# A nanobody against the ribosomal protein RimM

The binder covers a surface of RimM, a 16S rRNA-processing protein from Gammaproteobacteria, where strands and loops present a hydrophobic patch bordered by polar residues. All structures and binding effects here are calculated, and only experiments could confirm them.

Target sequence: MSEDEFYWRELFGMQVVTTNGYDLGVVTDMMETGSNDVLVVKANLKDAFGQKERLIPFLEEQVIKVVDRQAQRIEVDWDPAF

Starting nanobody: EVQLVESGGGLVQPGGSLRLSCAASGRTVSTLTMAWFRQAPGQEREFVAGIFANPDVTLYADSVRGRFTNSRDNSKNTLYLQMNSLRAEDTAVYYCAAVENIGGSEFGNYRGYDYWGQGTLVTVSS

Backbone model:
Amino acid sequence: MSEDEFYWRELFGMQVVTTNGYDLGVVTDMMETGSNDVLVVKANLKDAFGQKERLIPFLEEQVIKVVDRQAQRIEVDWDPAF
Amino acid sequence: EVQLVESGGGLVQPGGSLRLSCAASGRTVSTLTMAWFRQAPGQEREFVAGIFANPDVTLYADSVRGRFTNSRDNSKNTLYLQMNSLRAEDTAVYYCAAVENIGGSEFGNYRGYDYWGQGTLVTVSS
């Protein structure tokens, strides 16, 4: 079993929030791209920006700022309009 | 240094299609975050579509989602914008832009891009 498969399962169900505190939704899947992976984030039903799902590249430091395993939360530098 | 040259602009009727090309030199397009912006007279540059260098995540402005397709051809070092179902409000100068690194919150902000092409005019008129 690869390390990537363990890491993916650890992320499922985590809340994804922007660094400004906007709740983007919950991780429901990971997409493997042959390079950096992509988080599939299911948006809240009443998302203020009308999104149902967001694809957030797993770019550590650039996009992914914090992975908090205790809080089950991922903080991202992201514009909620996407 | 990165140089970007757009082509494919022109006059088209509403409902028509155009394909814009952005040929890059100096760096492979797979190492760049690239985007299309457009500017109508008297307005600021508006984000249209963009693609992260790695991974290939494409994001669209709401106004073009479902009508425009952004894609990258690494073998030709070129970014494409396929524009379908064109409308009069799509009339603008379309610019190709690129940057090595950009934060997710700045992806749609033209001020976050370092390299720019000269622009190509798209006119949608009956």
């Amino acid at each position: 079993m690869s390390e990537d498969e363990f890491y993916w399962r650890e992320l499922f169900g985590m809340q994804v929030v922007t660094t400004n505190g906007y709740d983007l939704g919950v991780v429901t899947d990971m997409m493997e791209t042959g390079s950096n992976d992509v988080l599939v984030v299911k948006a809240n039903l009443k998302d203020a920006f009308g999104q149902k799902e967001r694809l957030i590249p797993f770019l550590e430091e650039q996009v992914i700022k914090v992975v908090d395993r205790q809080a089950q939360r991922i903080e991202v530098d992201w514009d909620p309009a996407f | 240094e990165v140089q970007l040259v757009e082509s494919g602009g022109g006059l088209v009727q509403p409902g028509g299609s155009l394909r814009l090309s952005c040929a890059a030199s100096g760096r492979t397009v797979s190492t760049l975050t690239m985007a299309w912006f457009r500017q109508a007279p008297g307005q600021e540059r508006e984000f249209v579509a963009g693609i992260f260098a790695n991974p290939d995540v494409t994001l669209y402005a709401d106004s073009v989602r479902g009508r425009f397709t952004n894609s990258r051809d690494n073998s030709k070092n070129t970014l494409y914008l396929q524009m379908n179902s064109l409308r009069a409000e799509d009339t603008a100068v379309y610019y190709c832009a690129a940057v090595e690194n950009i934060g997710g919150s700045e992806f749609g902000n033209y001020r976050g891009y370092d390299y720019w092409g000269q622009g190509t005019l798209v006119t949608v008129s009956s």

Numbering runs sequentially along each chain, without an antibody scheme. Initially, the binder's CDR2 loop lies against target Thr33, Asn36, Val38, Pro57, Leu59 and Trp78. Its CDR3 loop hydrogen-bonds to target Gln62 and Asp77, and framework Phe47 meets target Phe82.

Every swap is in the binder. Each mutant is built from and compared with the reference, the best design so far, and is set aside unless it becomes the new reference.

## The CDR3 and CDR2 contact surfaces

What does swapping glycine 104 to glutamate in CDR3 do?

Prediction: A large loss, with no reliable bound structure. The backbone of binder Gly104 hydrogen-bonds to target Asp77. A side chain may crowd this close approach, and a negative one could also repel the aspartate.

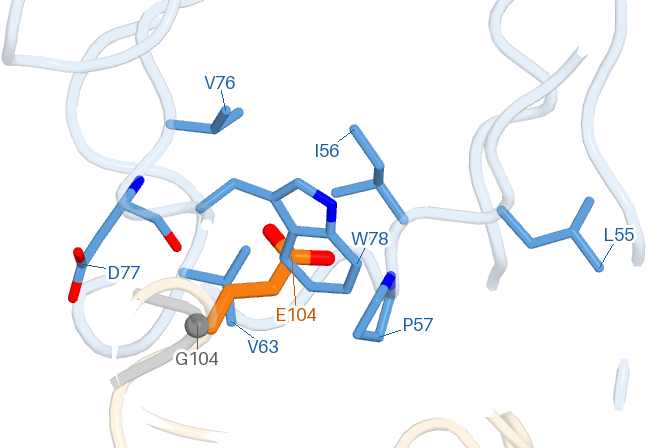
Glycine 104 to glutamate, overlaid on the earlier pose near target Val63, Asp77 and Trp78, with the old residue gray, the new orange and the target blue. These views use one predicted model apiece and draw its polar contacts as dashes; the discussion ignores those that don't recur across predictions.

What follows from proline 55 to serine in CDR2, together with glycine 108 to isoleucine in CDR3?

Prediction: The pair is expected to enhance affinity and becomes the reference. Binder Ser55 trades proline's broad packing for a hydrogen bond to target Asn36, while Ile108 rests against target Phe82, which glycine only grazed. Binder Phe52 gains contact with target Gln62 and Val63, and binder Asp56 bonds to the target's Gly34 backbone, although binder Asn54 loses its bond to target Ser35. Covering more of the aromatic ring plausibly helps, but neither swap is tested alone.

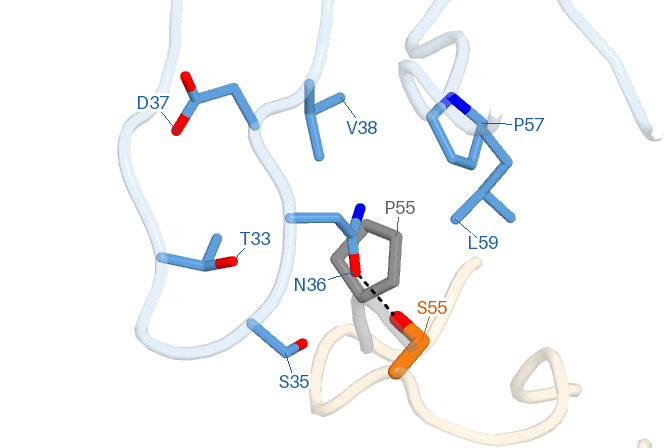
Proline 55 to serine, near target Thr33, Asn36 and Val38.

How does serine 105 to glutamate in CDR3 fare?

Prediction: It is predicted to destabilize the complex severely, leaving the pose uncertain. Binder Ser105 hydrogen-bonds to target Asp77 through both backbone and hydroxyl, and nestles against target Trp78. Glutamate is probably too long here, and it cannot replace the hydroxyl as a donor.

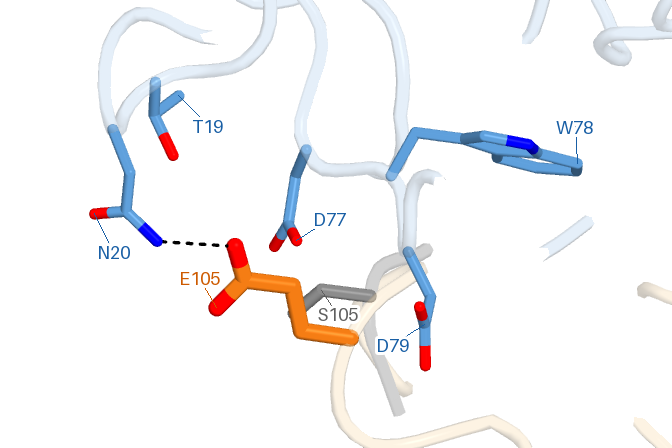
Serine 105 to glutamate, near target Asp77, Trp78 and Asp79.

## CDR2 and its neighbors

What happens with serine 55 to asparagine plus leucine 59 to isoleucine, both in CDR2?

Prediction: Affinity is expected to fall sharply, and no dependable pose emerges. In the reference, binder Ser55 bonds to target Asn36, and binder Leu59 lies against target Pro57, Trp78 and Phe82. A larger polar group or a shifted branch point could spoil the fit.

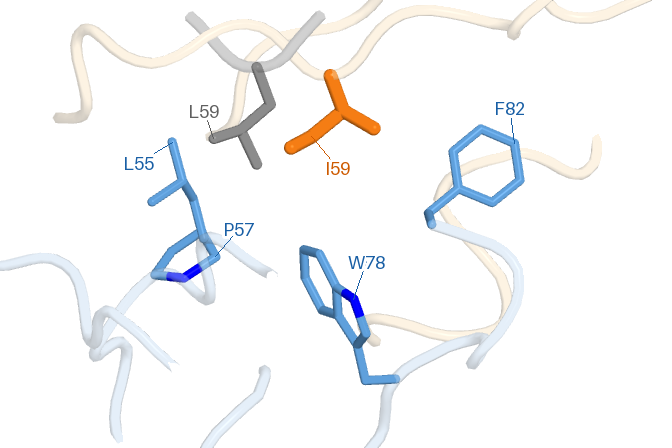
Leucine 59 to isoleucine, near target Pro57, Trp78 and Phe82.

What about serine 55 to aspartate with glycine 104 to arginine?

Prediction: This mutant is predicted to diminish binding greatly and has no clear placement. The swaps put charges where binder Ser55 meets target Asn36 and where the Gly104 backbone now bonds to target Gln62 and Asp77. Arginine might seem a natural partner for Asp77, but its bulk may not fit. Either swap could be responsible.

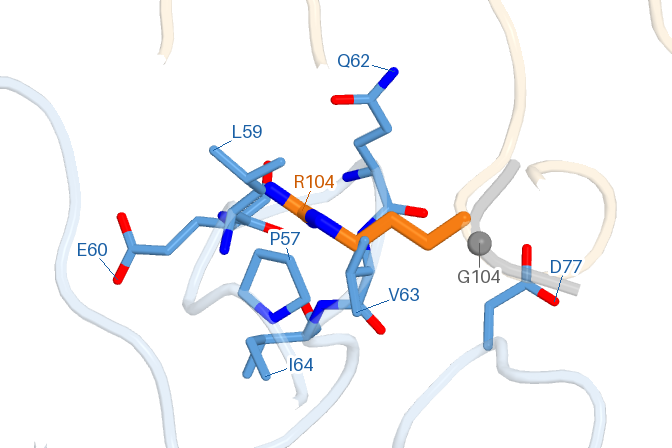
Glycine 104 to arginine, overlaid on the earlier pose near target Gln62, Val63 and Asp77.

What is the effect of serine 55 to alanine alone?

Prediction: Computed binding is essentially unchanged, so serine stays. The bond to target Asn36 disappears, leaving alanine just brushing Ser35 and Asn36, and binder Asp56 loses a backbone bond to target Ser35. The hydroxyl therefore seems dispensable.

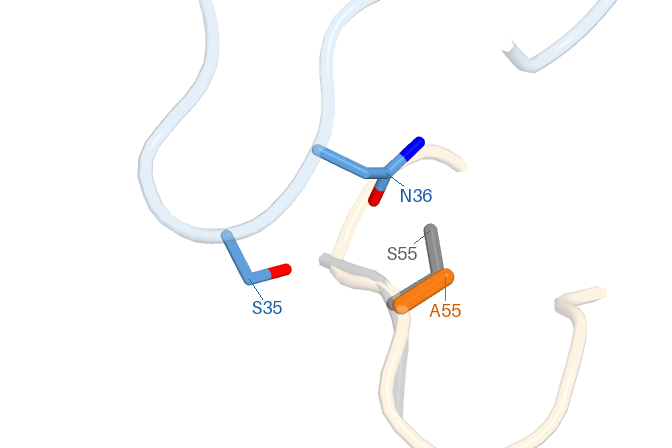
Serine 55 to alanine, beside target Ser35 and Asn36.

## The loops around target Gln62, Asp77 and Trp78

Where does serine 105 to leucine lead?

Prediction: To a large predicted loss, without a trustworthy pose. Leucine could in principle pack against target Trp78, but it adds bulk and removes the hydroxyl that bonds to Asp77. Since it is neutral, charge alone is unlikely to explain the earlier glutamate result.

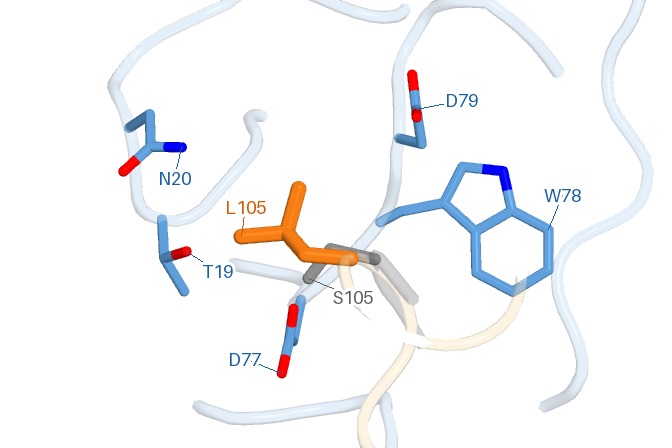
Serine 105 to leucine, near target Asp77, Trp78 and Asp79.

How does the complex respond to threonine 33 to proline in CDR1?

Prediction: The swap is expected to reduce affinity drastically, and the binder's position becomes uncertain. Binder Thr33 only skims target Gln62, so lost contact explains little. Proline may instead distort the backbone that supports the binding loops.

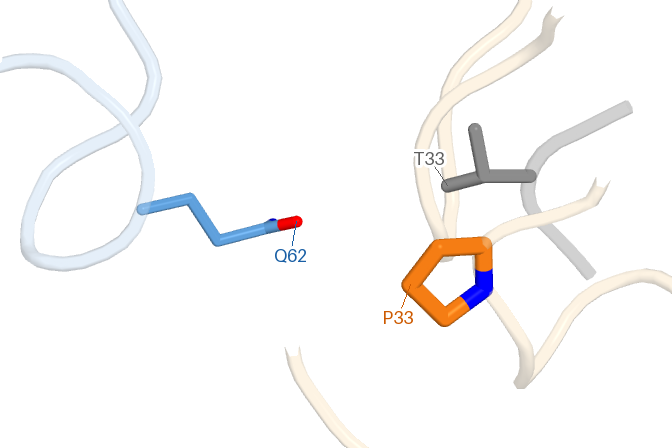
Binder threonine 33 to proline, beside target Gln62.

What comes of leucine 59 to isoleucine combined with serine 105 to threonine?

Prediction: The pair is predicted to destabilize the complex, though a pose survives. Binder Ile59 keeps target Trp78 and Phe82 but loses Pro57. Thr105 retains hydrogen bonding to target Asp77, yet loses the backbone-to-backbone link and the packing against Asp77 and Trp78. Binder Asp56 gains contact with target Thr33, while other CDR2 contacts with target Thr33, Ser35 and Gln62 lapse. Branching near the backbone may be awkward at either site. Because Ile59 permits a pose here, Asn55 probably contributed to the earlier loss.

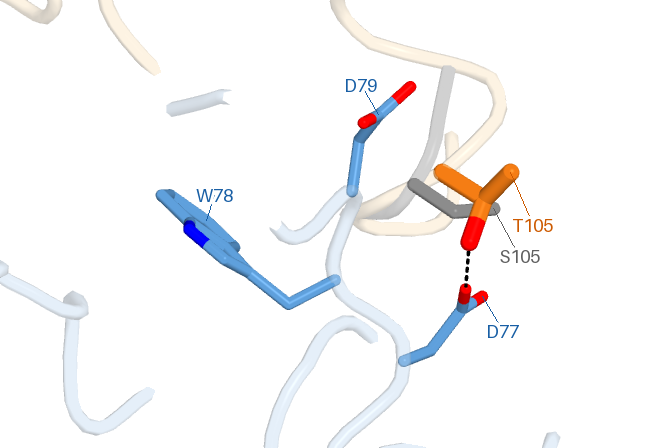
Serine 105 to threonine, near target Asp77, Trp78 and Asp79.

What results from phenylalanine 52 to glutamine in CDR2, with glycine 103 to aspartate in CDR3?

Prediction: A steep predicted loss, with no convincing bound arrangement. Binder Phe52 spans target Pro57, Leu59, Gln62, Val63 and Trp78, a mostly nonpolar surface that glutamine would probably cover poorly. Asp103 also brings negative charge near target Asp77, which glycine scarcely contacts. The two effects cannot be separated.

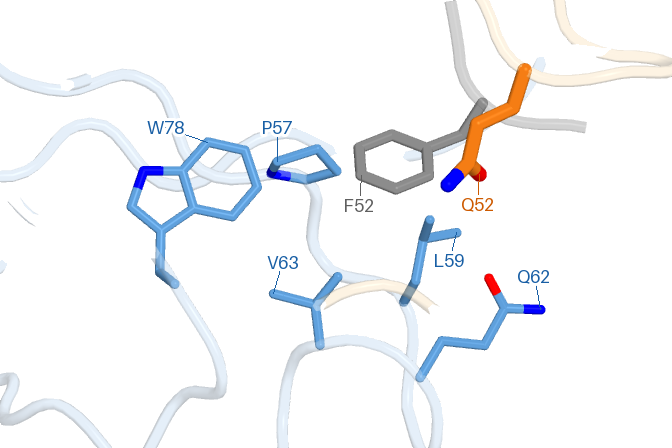
Phenylalanine 52 to glutamine, among target Pro57, Leu59, Val63 and Trp78.

How does glycine 104 to tyrosine perform?

Prediction: It is predicted to diminish binding severely, and the pose is unresolved. Binder Gly104 brings its backbone close to target Gln62 and Asp77. Acidic, basic and aromatic replacements have all appeared in poorly scoring mutants, suggesting limited room or a backbone shape that needs glycine.

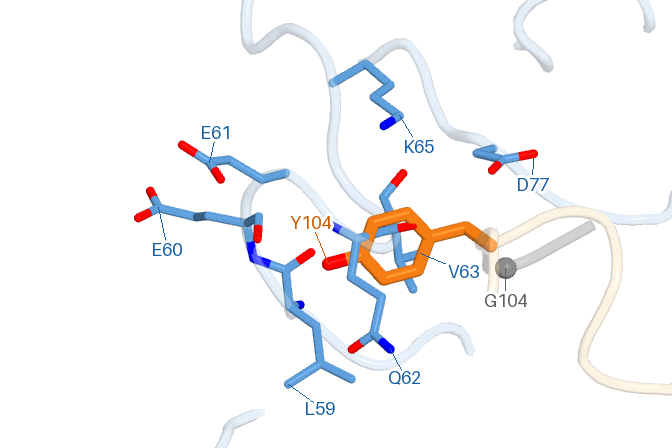
Glycine 104 to tyrosine, overlaid on the earlier pose near target Gln62, Val63 and Asp77.

## The CDR2 flank and the CDR3 turn

What does threonine 58 to serine in CDR2 change?

Prediction: It is predicted to boost binding and joins the reference. Neither residue makes lasting contact with the target, so contacts do not explain the gain. Removing a methyl group might help neighboring binder Val57 and Leu59 settle.

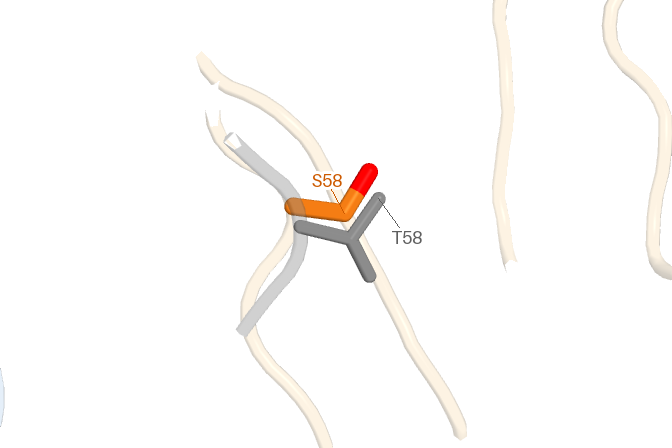
Threonine 58 to serine, with no target residue close enough to show.

And glycine 103 to proline in CDR3?

Prediction: This swap is predicted to stabilize the complex and is carried forward. Like glycine, binder Pro103 only lightly touches target Gln62 and Asp77, and neighboring Gly104 actually loses its bond to Asp77. The contacts offer no reason for the gain, but proline may stiffen the loop in a useful shape.

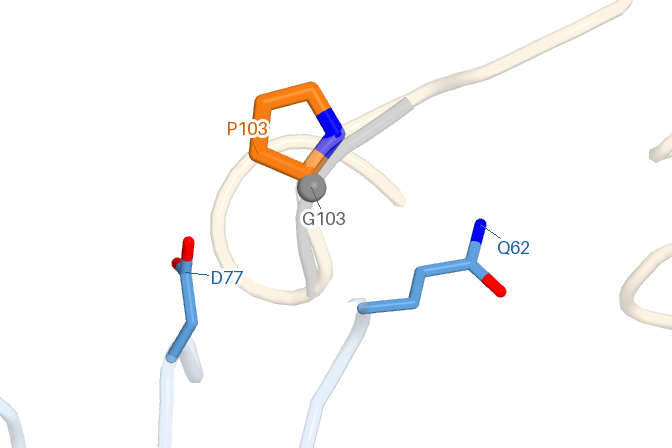
Glycine 103 to proline, near target Gln62 and Asp77.

What happens on swapping glutamate 106 to glycine in CDR3?

Prediction: Expected affinity stays about level, and the reference keeps glutamate. Neither residue engages the target consistently, which fits a side chain that contributes little to the interface.

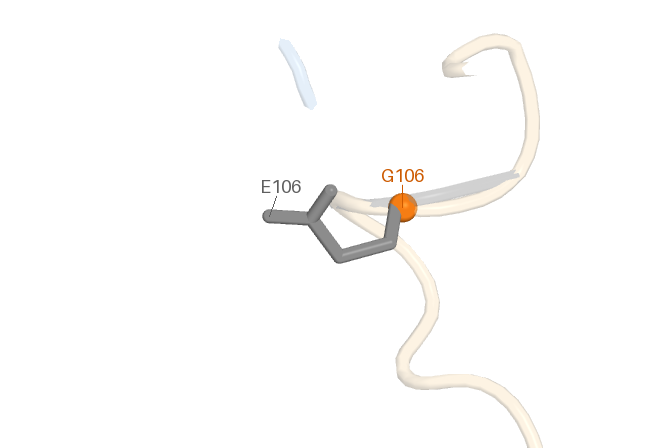
Glutamate 106 to glycine, with no target residue close enough to show.

How does serine 105 to leucine fare in the updated reference?

Prediction: Again a large predicted loss, with no credible pose. Binder Ser105 still bonds to target Asp77 and contacts Trp78, and the adopted swaps apparently make leucine no easier to accommodate.

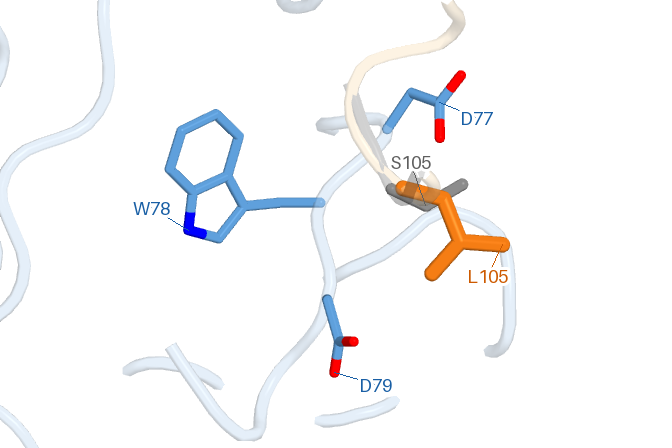
Serine 105 to leucine, beside target Asp77, Trp78 and Asp79.

What about glycine 104 to proline?

Prediction: It is expected to reduce affinity greatly, leaving no well-defined complex. Binder Gly104 pairs backbone to backbone with target Gln62. Proline adds bulk, restricts backbone angles and lacks an amide hydrogen, so the residue favored at position 103 probably disrupts this pairing at 104.

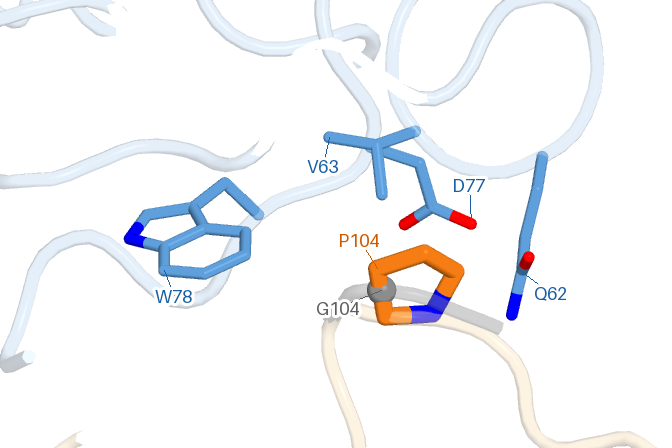
Glycine 104 to proline, near target Gln62, Val63 and Asp77.

## What this RimM surface asks of a binder

The best design carries proline 55 to serine, threonine 58 to serine, glycine 103 to proline and glycine 108 to isoleucine. It is predicted to bind far better than the starting nanobody, with moderate confidence in the modelled interface.

Best design: EVQLVESGGGLVQPGGSLRLSCAASGRTVSTLTMAWFRQAPGQEREFVAGIFANSDVSLYADSVRGRFTNSRDNSKNTLYLQMNSLRAEDTAVYYCAAVENIPGSEFINYRGYDYWGQGTLVTVSS

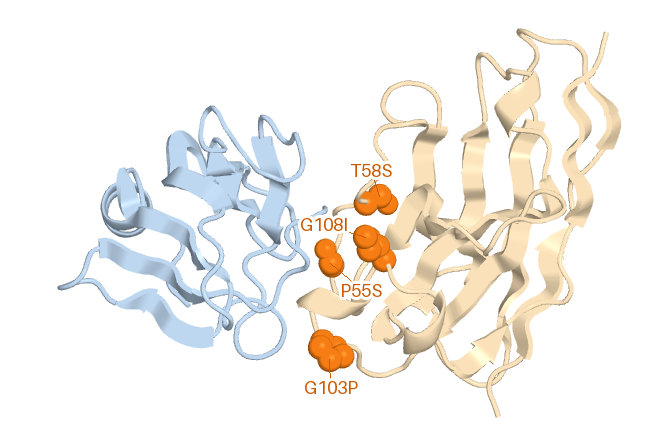
The whole final complex, with the target pale blue, the binder pale orange and side chains that differ from the start as orange spheres.

The predictions favor hydrophobic cover for target Pro57, Leu59, Val63, Trp78 and Phe82. Binder Phe52 and Leu59 provide much of it, with Phe47, Phe107 and Ile108 gathered around Phe82, although none is tested singly.

Along the polar edge, they favor binder Gly104 pairing with the target's Gln62 backbone, and the small hydroxyl side chain of Ser105 bonding to target Asp77. Near target Ser35 and Asn36, serine or alanine serves at binder position 55, with Asp56 supplying hydrogen bonds. Ser58 and Pro103 appear to help indirectly.

They argue against replacing binder Gly104, putting a larger residue at 105 or placing proline at 33. Gln52, Asn55, Asp55, Ile59 and Asp103 in the binder also warrant caution, though each appears only alongside another swap.